The binder covered an exposed strand on a bacterial thioesterase, along with the polar and hydrophobic side chains around it.

Target sequence: MDGPVMDLSSAPLTGWTGEVIPDWLDEFGHVNIAHYLTICDQANWAVWNALNAPETRMEDRGGQEYVIVENHVCYLDELRGGERVTVTTQLLAHDAKRMILFHEVWTGAGARAATNEAKFLAFDLEARRAATWRPRVAAALDSLAAAHAGLPRPAEAGRGVALSRRR

Starting minibinder, 78 residues: GKKVYVYYQVFDPYGSSGNPEAKEKFEEKMEKFKKKLEKYNESQDEDDLEDAMDALQDAKDFAEENGVLYYIVLSYVP

Co-folded model of the target and the binder:
Amino acid sequence: MDGPVMDLSSAPLTGWTGEVIPDWLDEFGHVNIAHYLTICDQANWAVWNALNAPETRMEDRGGQEYVIVENHVCYLDELRGGERVTVTTQLLAHDAKRMILFHEVWTGAGARAATNEAKFLAFDLEARRAATWRPRVAAALDSLAAAHAGLPRPAEAGRGVALSRRR
Amino acid sequence: GKKVYVYYQVFDPYGSSGNPEAKEKFEEKMEKFKKKLEKYNESQDEDDLEDAMDALQDAKDFAEENGVLYYIVLSYVP
Repeated sequence: MDGPVMDLSSAPLTGWTGEVIPDWLDEFGHVNIAHYLTICDQANWAVWNALNAPETRMEDRGGQEYVIVENHVCYLDELRGGERVTVTTQLLAHDAKRMILFHEVWTGAGARAATNEAKFLAFDLEARRAATWRPRVAAALDSLAAAHAGLPRPAEAGRGVALSRRR
Repeated sequence: GKKVYVYYQVFDPYGSSGNPEAKEKFEEKMEKFKKKLEKYNESQDEDDLEDAMDALQDAKDFAEENGVLYYIVLSYVP
């Protein structure tokens, strides 16, 4: 069965579900620590496509993509080969140029294997510089923030990732 | 106790049109952060972690104020 386009009204989002593939494993059959971010990146692309929907092709997005400028990762438990993984995602914050997503990686047994707080910057591929979000994305981010406003703040959030420091 | 590791790089998407003095100063601030982080990893004193994170924030603030584009990964490993 094909998967639906991500529903941005859910709180939190189910950013990705899938099985741990052999390419991610070390010699002991556990996910190599570097590939926890690979797993979270599946959710990043899903969110980005949903924020741009129905304009999911690059030519329809005016050359605007994102770059990740910060990743904060807490490794909490092992992931094993063939295990079904769920990534949940919440929007912690956004402004005119940036957003912060918080991912939780859940094992098939229902434990949190990792958290990932990721900071994104809107980026103009042609100009090769930071940009402001396109109006469609900005509006989607506002709606997503409203949908997530009632979520509890994760204990791991804010450990060195912020939009800006106010004085 | 938990260990914290950092990887970073400076993006230079604008080539030589960037500000090389700002890039160098950012890198100096990041090296200061790394040393404080190493101290935390040895001491496991949460005050040392807070001190390190303050240095990281100062580096990021400097980079944002001076147009230095960076990528930073912080990994907390039990």

Nothing here was measured experimentally; structures and binding effects alike were computed.

At the start, the binder's second strand paired with target residues Val69 to Tyr75 through backbone hydrogen bonds from Ile72, Leu74 and Tyr76. Its second helix supplied salt bridges, and a loop reached target Arg128. Each round began from the best design so far, and only improvements were kept. All mutations were in the binder.

## Round 1: Tyr14Leu and Val73Glu

With Tyr14Leu and Val73Glu, predicted binding improved on the start. In the loop, leucine gave up tyrosine's packing and hydrogen bond with target Arg128. On the strand, position 73 traded contact with target Asn71 for target Leu37, perhaps through glutamate's longer reach. Binder Tyr76 also lost its hydrogen bond to target His72, so the contacts did not readily explain the gain. Both mutations were carried forward.

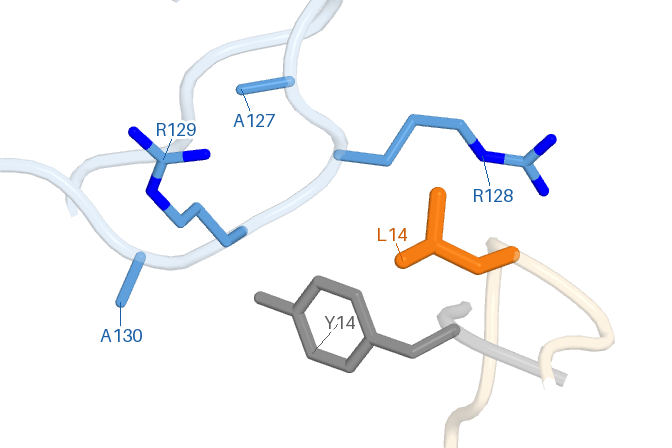
Tyr14Leu near target Ala127 and Arg128, with the old side chain gray, the new one orange and target residues blue. Only one of the repeated predictions is pictured each time, with dashes for its possible hydrogen bonds; some don't hold up in repeat predictions, and the text doesn't count them.

## Round 2: Tyr70Leu and Tyr76His

Tyr70Leu and Tyr76His, both on the strand, brought a steep decline in computed affinity. Tyr70 had packed against target Glu70 and hydrogen-bonded to it, whereas leucine only grazed target Val69. His76 kept the backbone pairing and added a hydrogen bond to target His72, making position 70 the likelier, though unproven, cause.

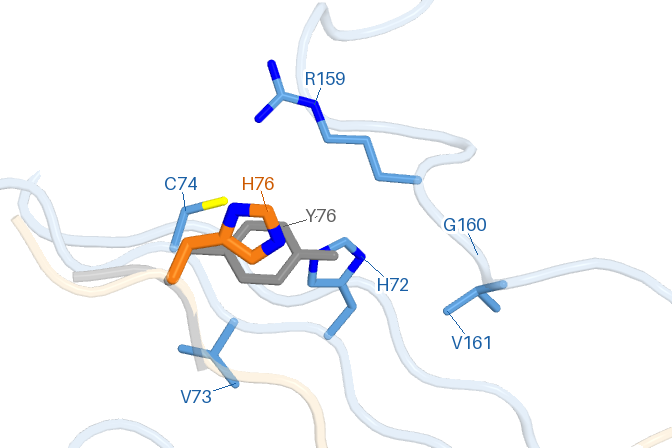
Tyr76His beside target His72, Val73 and Cys74.

## Round 3: Tyr71Phe and Tyr76Phe

Tyr71Phe and Tyr76Phe appeared to compromise modelled binding. Each removed a hydroxyl from the strand. Phe71 still lay against target Ile68 and Val69 but lost the hydrogen bond and packing with target Asn71. Phe76 retained its backbone pairing and contact with target Cys74.

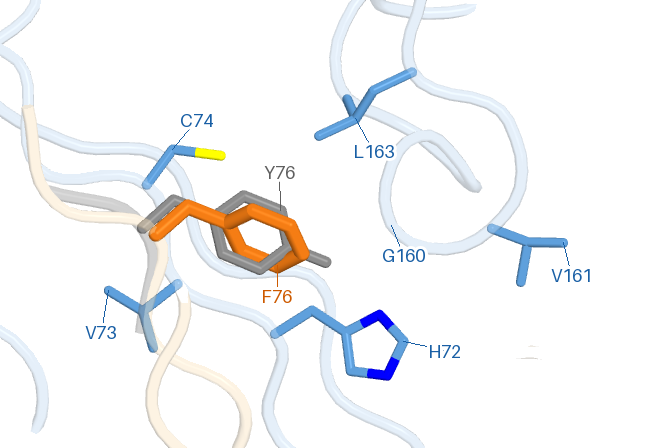
Tyr76Phe near target Cys74, Val161 and Leu163.

## Round 4: Pro13Gln and Ser75Ile

After Pro13Gln and Ser75Ile, the binder was expected to lose affinity. In the loop, Pro13 had rested against target Arg128 and made a backbone hydrogen bond to it; glutamine hardly reached it. Ile75, like serine, contacted target Tyr75. Proline's rigidity may have helped position the loop, although neither mutation was tried alone.

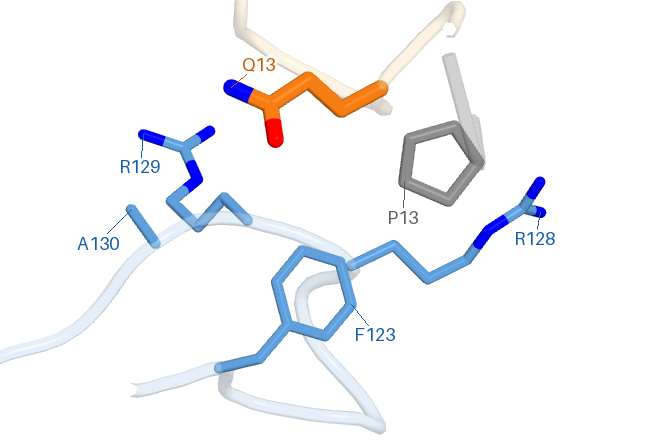
Pro13Gln near target Phe123 and Arg128, with the old binder laid onto the new pose.

## Round 5: Tyr76Phe

With Tyr76Phe alone, predicted binding was about unchanged, and tyrosine stayed. The backbone pairing and contact with target Cys74 survived, while another contact moved from target Val161 to Gly160. This hydroxyl seemed dispensable, pointing to Tyr71Phe as the problem in round 3.

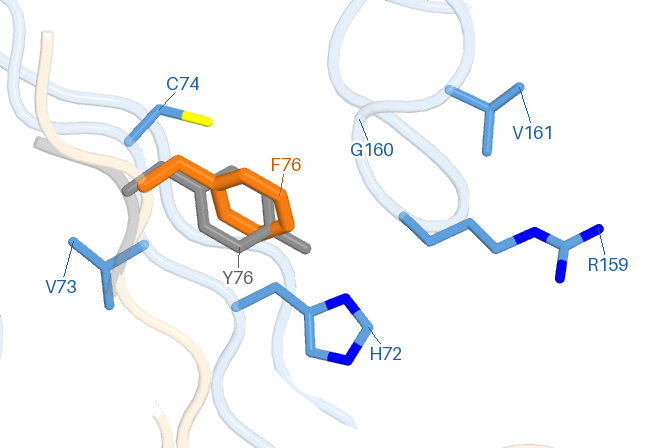
Tyr76Phe beside target Cys74, Gly160 and Val161.

## Round 6: Tyr71Leu

Tyr71Leu produced a large drop in computed affinity. Leucine preserved the hydrophobic contacts with target Ile68 and Val69 but let go of target Asn71. Binder Glu73 left target Leu37 and hydrogen-bonded to that asparagine instead, apparently a poor substitute for tyrosine's ring and hydroxyl.

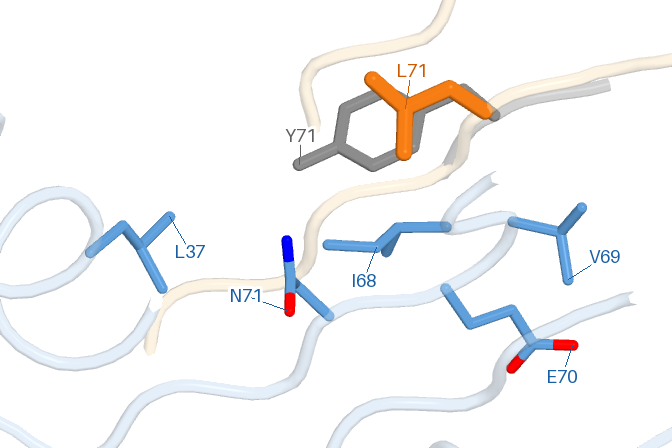
Tyr71Leu beside target Ile68, Val69 and Asn71.

## Round 7: Leu69Met and Glu73Asn

Leu69Met and Glu73Asn appeared to weaken modelled binding. In the loop before the strand, methionine settled against target Phe123, which leucine had only brushed. The shorter Asn73, however, lost glutamate's packing against target Leu37, which may have outweighed the new contact.

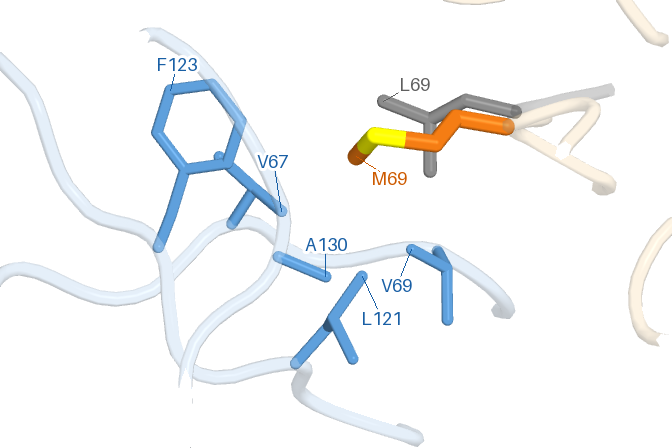
Leu69Met near target Val69, Leu121 and Phe123.

## Round 8: Pro13Ala and Tyr71Arg

After Pro13Ala and Tyr71Arg, affinity was predicted to fall. Ala13 lost hold of target Arg128, while Arg71 kept contact with target Ile68 and Val69 but not Asn71. The whole binder also shifted, and its Tyr70 parted from target Glu70, making the loss hard to assign.

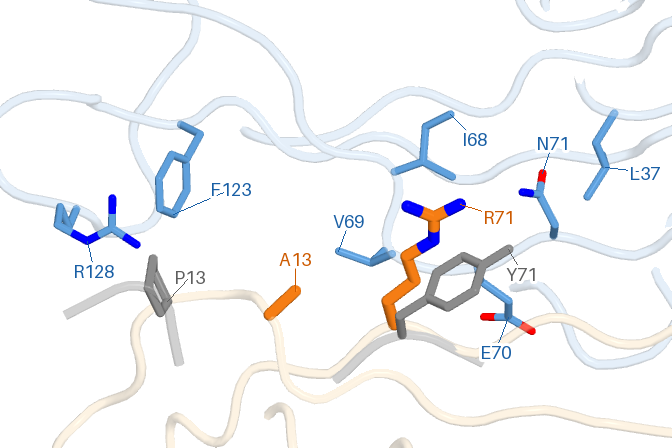
Tyr71Arg and Pro13Ala with target Ile68, Asn71, Phe123 and Arg128.

## Round 9: Phe11Tyr

With Phe11Tyr, predicted binding improved on the best design so far. This loop phenylalanine had made no lasting contact with the target, but tyrosine hydrogen-bonded to the backbone of target Ile68. One added hydroxyl probably anchored the loop while preserving the ring's shape. The mutation was kept.

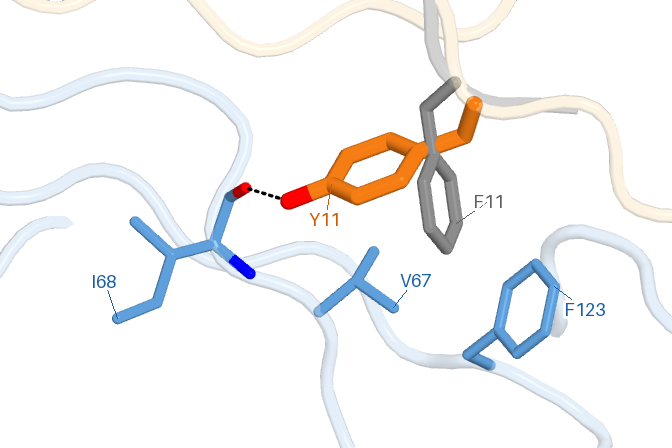
Phe11Tyr near target Val67, Ile68 and Phe123.

## Round 10: Asp12Gln and Pro78Trp

Asp12Gln and Pro78Trp sharply reduced computed affinity. Asp12 had skimmed target Arg128, and the terminal Pro78 had leaned on target Tyr75. Tryptophan may have been too bulky there, but the variant could not be placed reliably, leaving the cause uncertain.

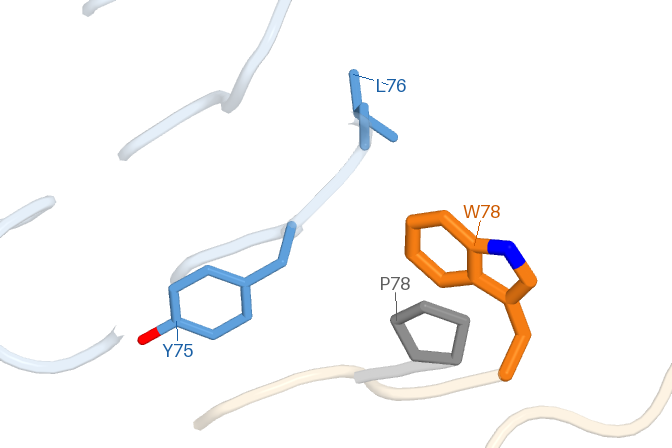
Pro78Trp beside target Tyr75 and Leu76.

## Round 11: Tyr71Trp

Tyr71Trp appeared to damage modelled binding severely. No dependable pose emerged. Tryptophan is aromatic and can donate a hydrogen bond, but its larger rings plausibly could not reproduce tyrosine's fit against target Ile68, Val69 and Asn71.

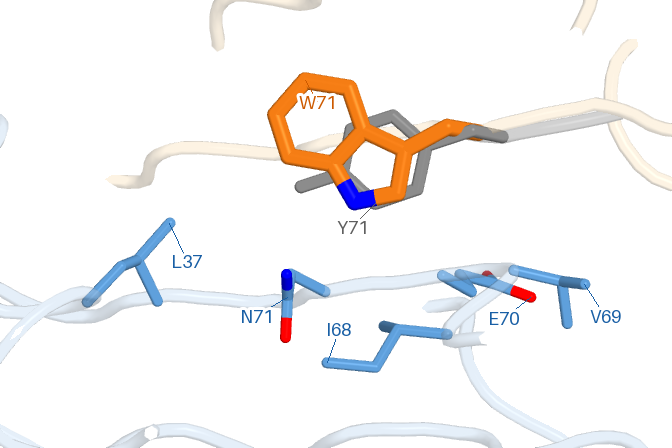
Tyr71Trp near target Leu37, Ile68 and Asn71.

## Round 12: Glu64Lys and Tyr71Arg

After Glu64Lys and Tyr71Arg, a large loss of affinity was expected. The new contacts were uncertain. On the helix, Glu64 had sat near target Arg98 and Lys119, so lysine may have introduced repulsion on top of the loss of Tyr71.

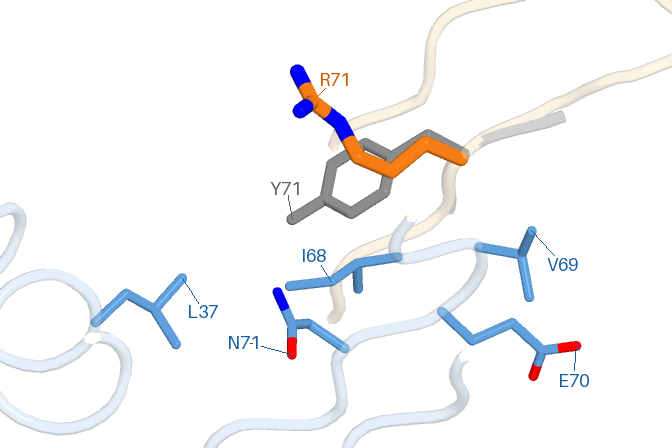
Tyr71Arg near target Ile68 and Asn71, with the variant laid onto the earlier design's pose.

## Round 13: Tyr71Met

With Tyr71Met, predicted binding weakened greatly. Methionine held on to target Val69 but lost target Ile68 and Asn71, and binder Tyr70 lost its hydrogen bond to target Glu70. A flexible hydrophobic chain seemed unable to replace a flat ring with a polar tip.

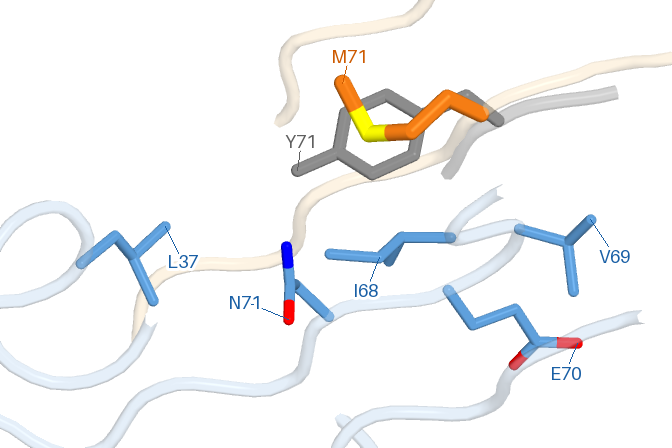
Tyr71Met beside target Ile68, Val69, Glu70 and Asn71.

## Round 14: Pro13Lys and Glu73Lys

Pro13Lys and Glu73Lys brought a major decline in computed affinity. The old residues had packed against target Arg128 and Leu37, respectively. Lysine near that arginine could have been repelled, but without a trustworthy pose this remained a guess.

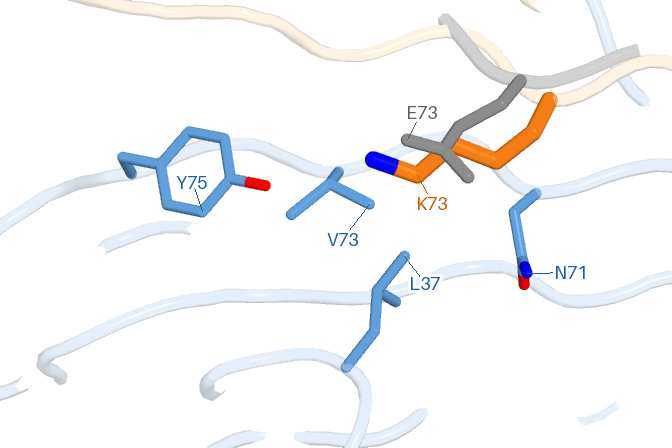
Glu73Lys near target Leu37 and Asn71, with the variant laid onto the earlier design's pose.

## Round 15: Tyr70Arg and Ser75Thr

Tyr70Arg and Ser75Thr appeared to compromise modelled binding badly. Tyr70 had hydrogen-bonded to target Glu70, while Ser75 had lightly touched target Val73 and Tyr75. Arginine might seem a natural partner for glutamate, yet no convincing complex emerged to show a salt bridge or explain the loss.

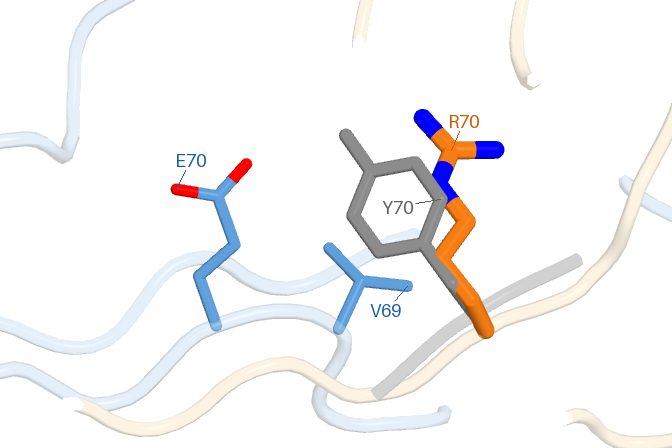
Tyr70Arg near target Val69 and Glu70, with the variant laid onto the earlier design's pose.

## Round 16: Tyr71Phe and Ser75Phe

After Tyr71Phe and Ser75Phe, expected affinity fell far below the best design so far. Phe75 gained packing against target Val73 and Tyr75, but Phe71 again lost target Asn71. Binder Glu73 also left target Leu37, and binder Val77 left target Tyr75, suggesting that the new ring at 75 displaced its neighbours.

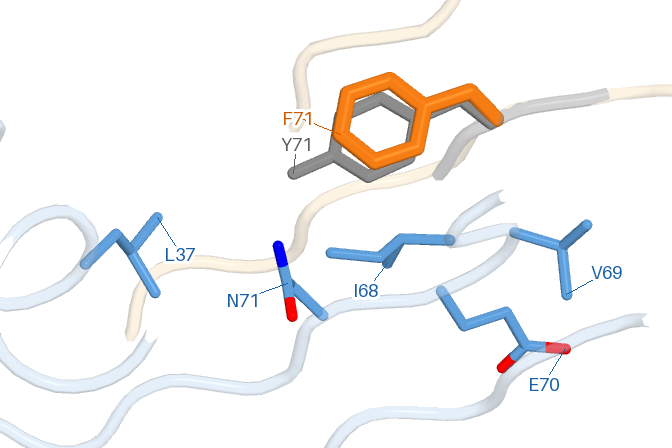
Tyr71Phe beside target Ile68, Val69 and Asn71.

## Round 17: Gly67Glu and Ser75Asn

With Gly67Glu and Ser75Asn, predicted binding improved. Where the loop glycine had lacked a stable contact, glutamate formed a salt bridge with target Arg129. Asn75 turned a glancing contact with target Tyr75 into packing and a hydrogen bond. Binder Tyr76 regained its hydrogen bond to target His72, although binder Tyr70 lost target Glu70. Either mutation could have driven the gain, and both were kept.

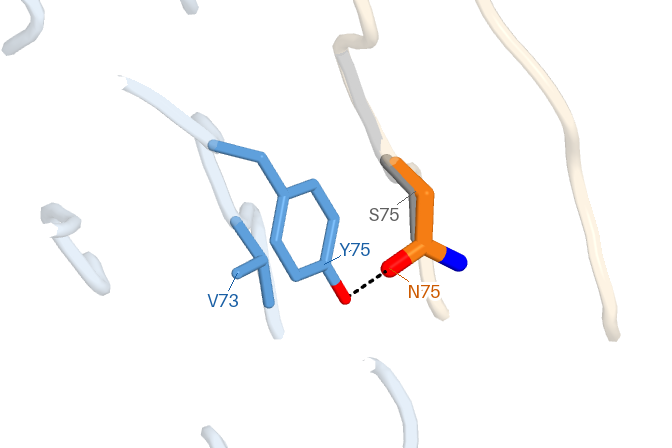
Ser75Asn beside target Val73 and Tyr75.

## Round 18: Glu67Ala and Glu73Asp

Glu67Ala and Glu73Asp caused a steep fall in computed affinity. Alanine erased the salt bridge with target Arg129. Aspartate kept its charge but, one carbon shorter, scarcely reached target Leu37. Both losses may have mattered, and renewed contact between binder Tyr70 and target Glu70 did not compensate.

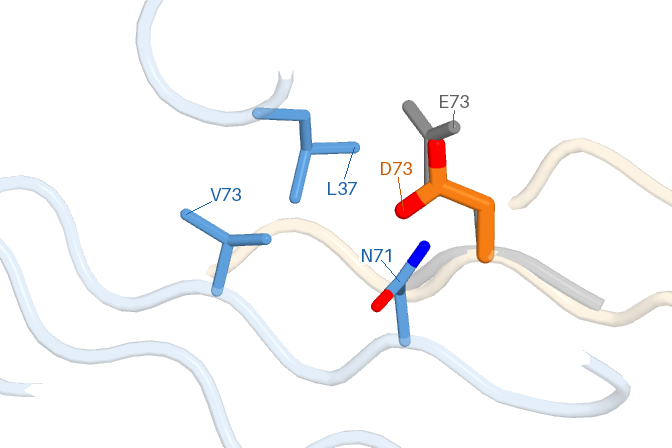
Glu73Asp near target Leu37, Asn71 and Val73.

## What the predictions favored

The overall best design came from round 17 and was predicted to bind far better than the start. It carried Phe11Tyr, Tyr14Leu, Gly67Glu, Val73Glu and Ser75Asn.

Final sequence: GKKVYVYYQVYDPLGSSGNPEAKEKFEEKMEKFKKKLEKYNESQDEDDLEDAMDALQDAKDFAEENEVLYYIELNYVP

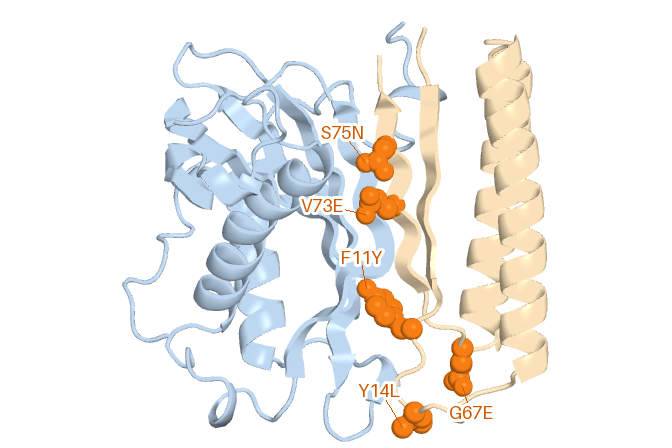
The final complex, with the target pale blue, the binder pale orange and side chains that differ from the start as orange spheres.

The predictions favored a binder strand paired to the target through the backbones of positions 72, 74 and 76. The clearest side-chain preference was tyrosine at 71, lying against target Ile68 and Val69 and hydrogen-bonding to target Asn71. Every variant replacing it fared worse. Tyrosine at 11 gave the only gain traced to a single mutation, while 76 accepted tyrosine or phenylalanine.

Paired mutations gave more tentative support to proline at 13 against target Arg128, glutamate at 67 facing target Arg129, tyrosine at 70, glutamate at 73 reaching target Leu37, and asparagine at 75 beside target Tyr75. With the same caution, the predictions argued against shorter side chains at 73, bulky hydrophobic ones at 75 or 78, and positive charges at 13 or 64, near the target's arginines.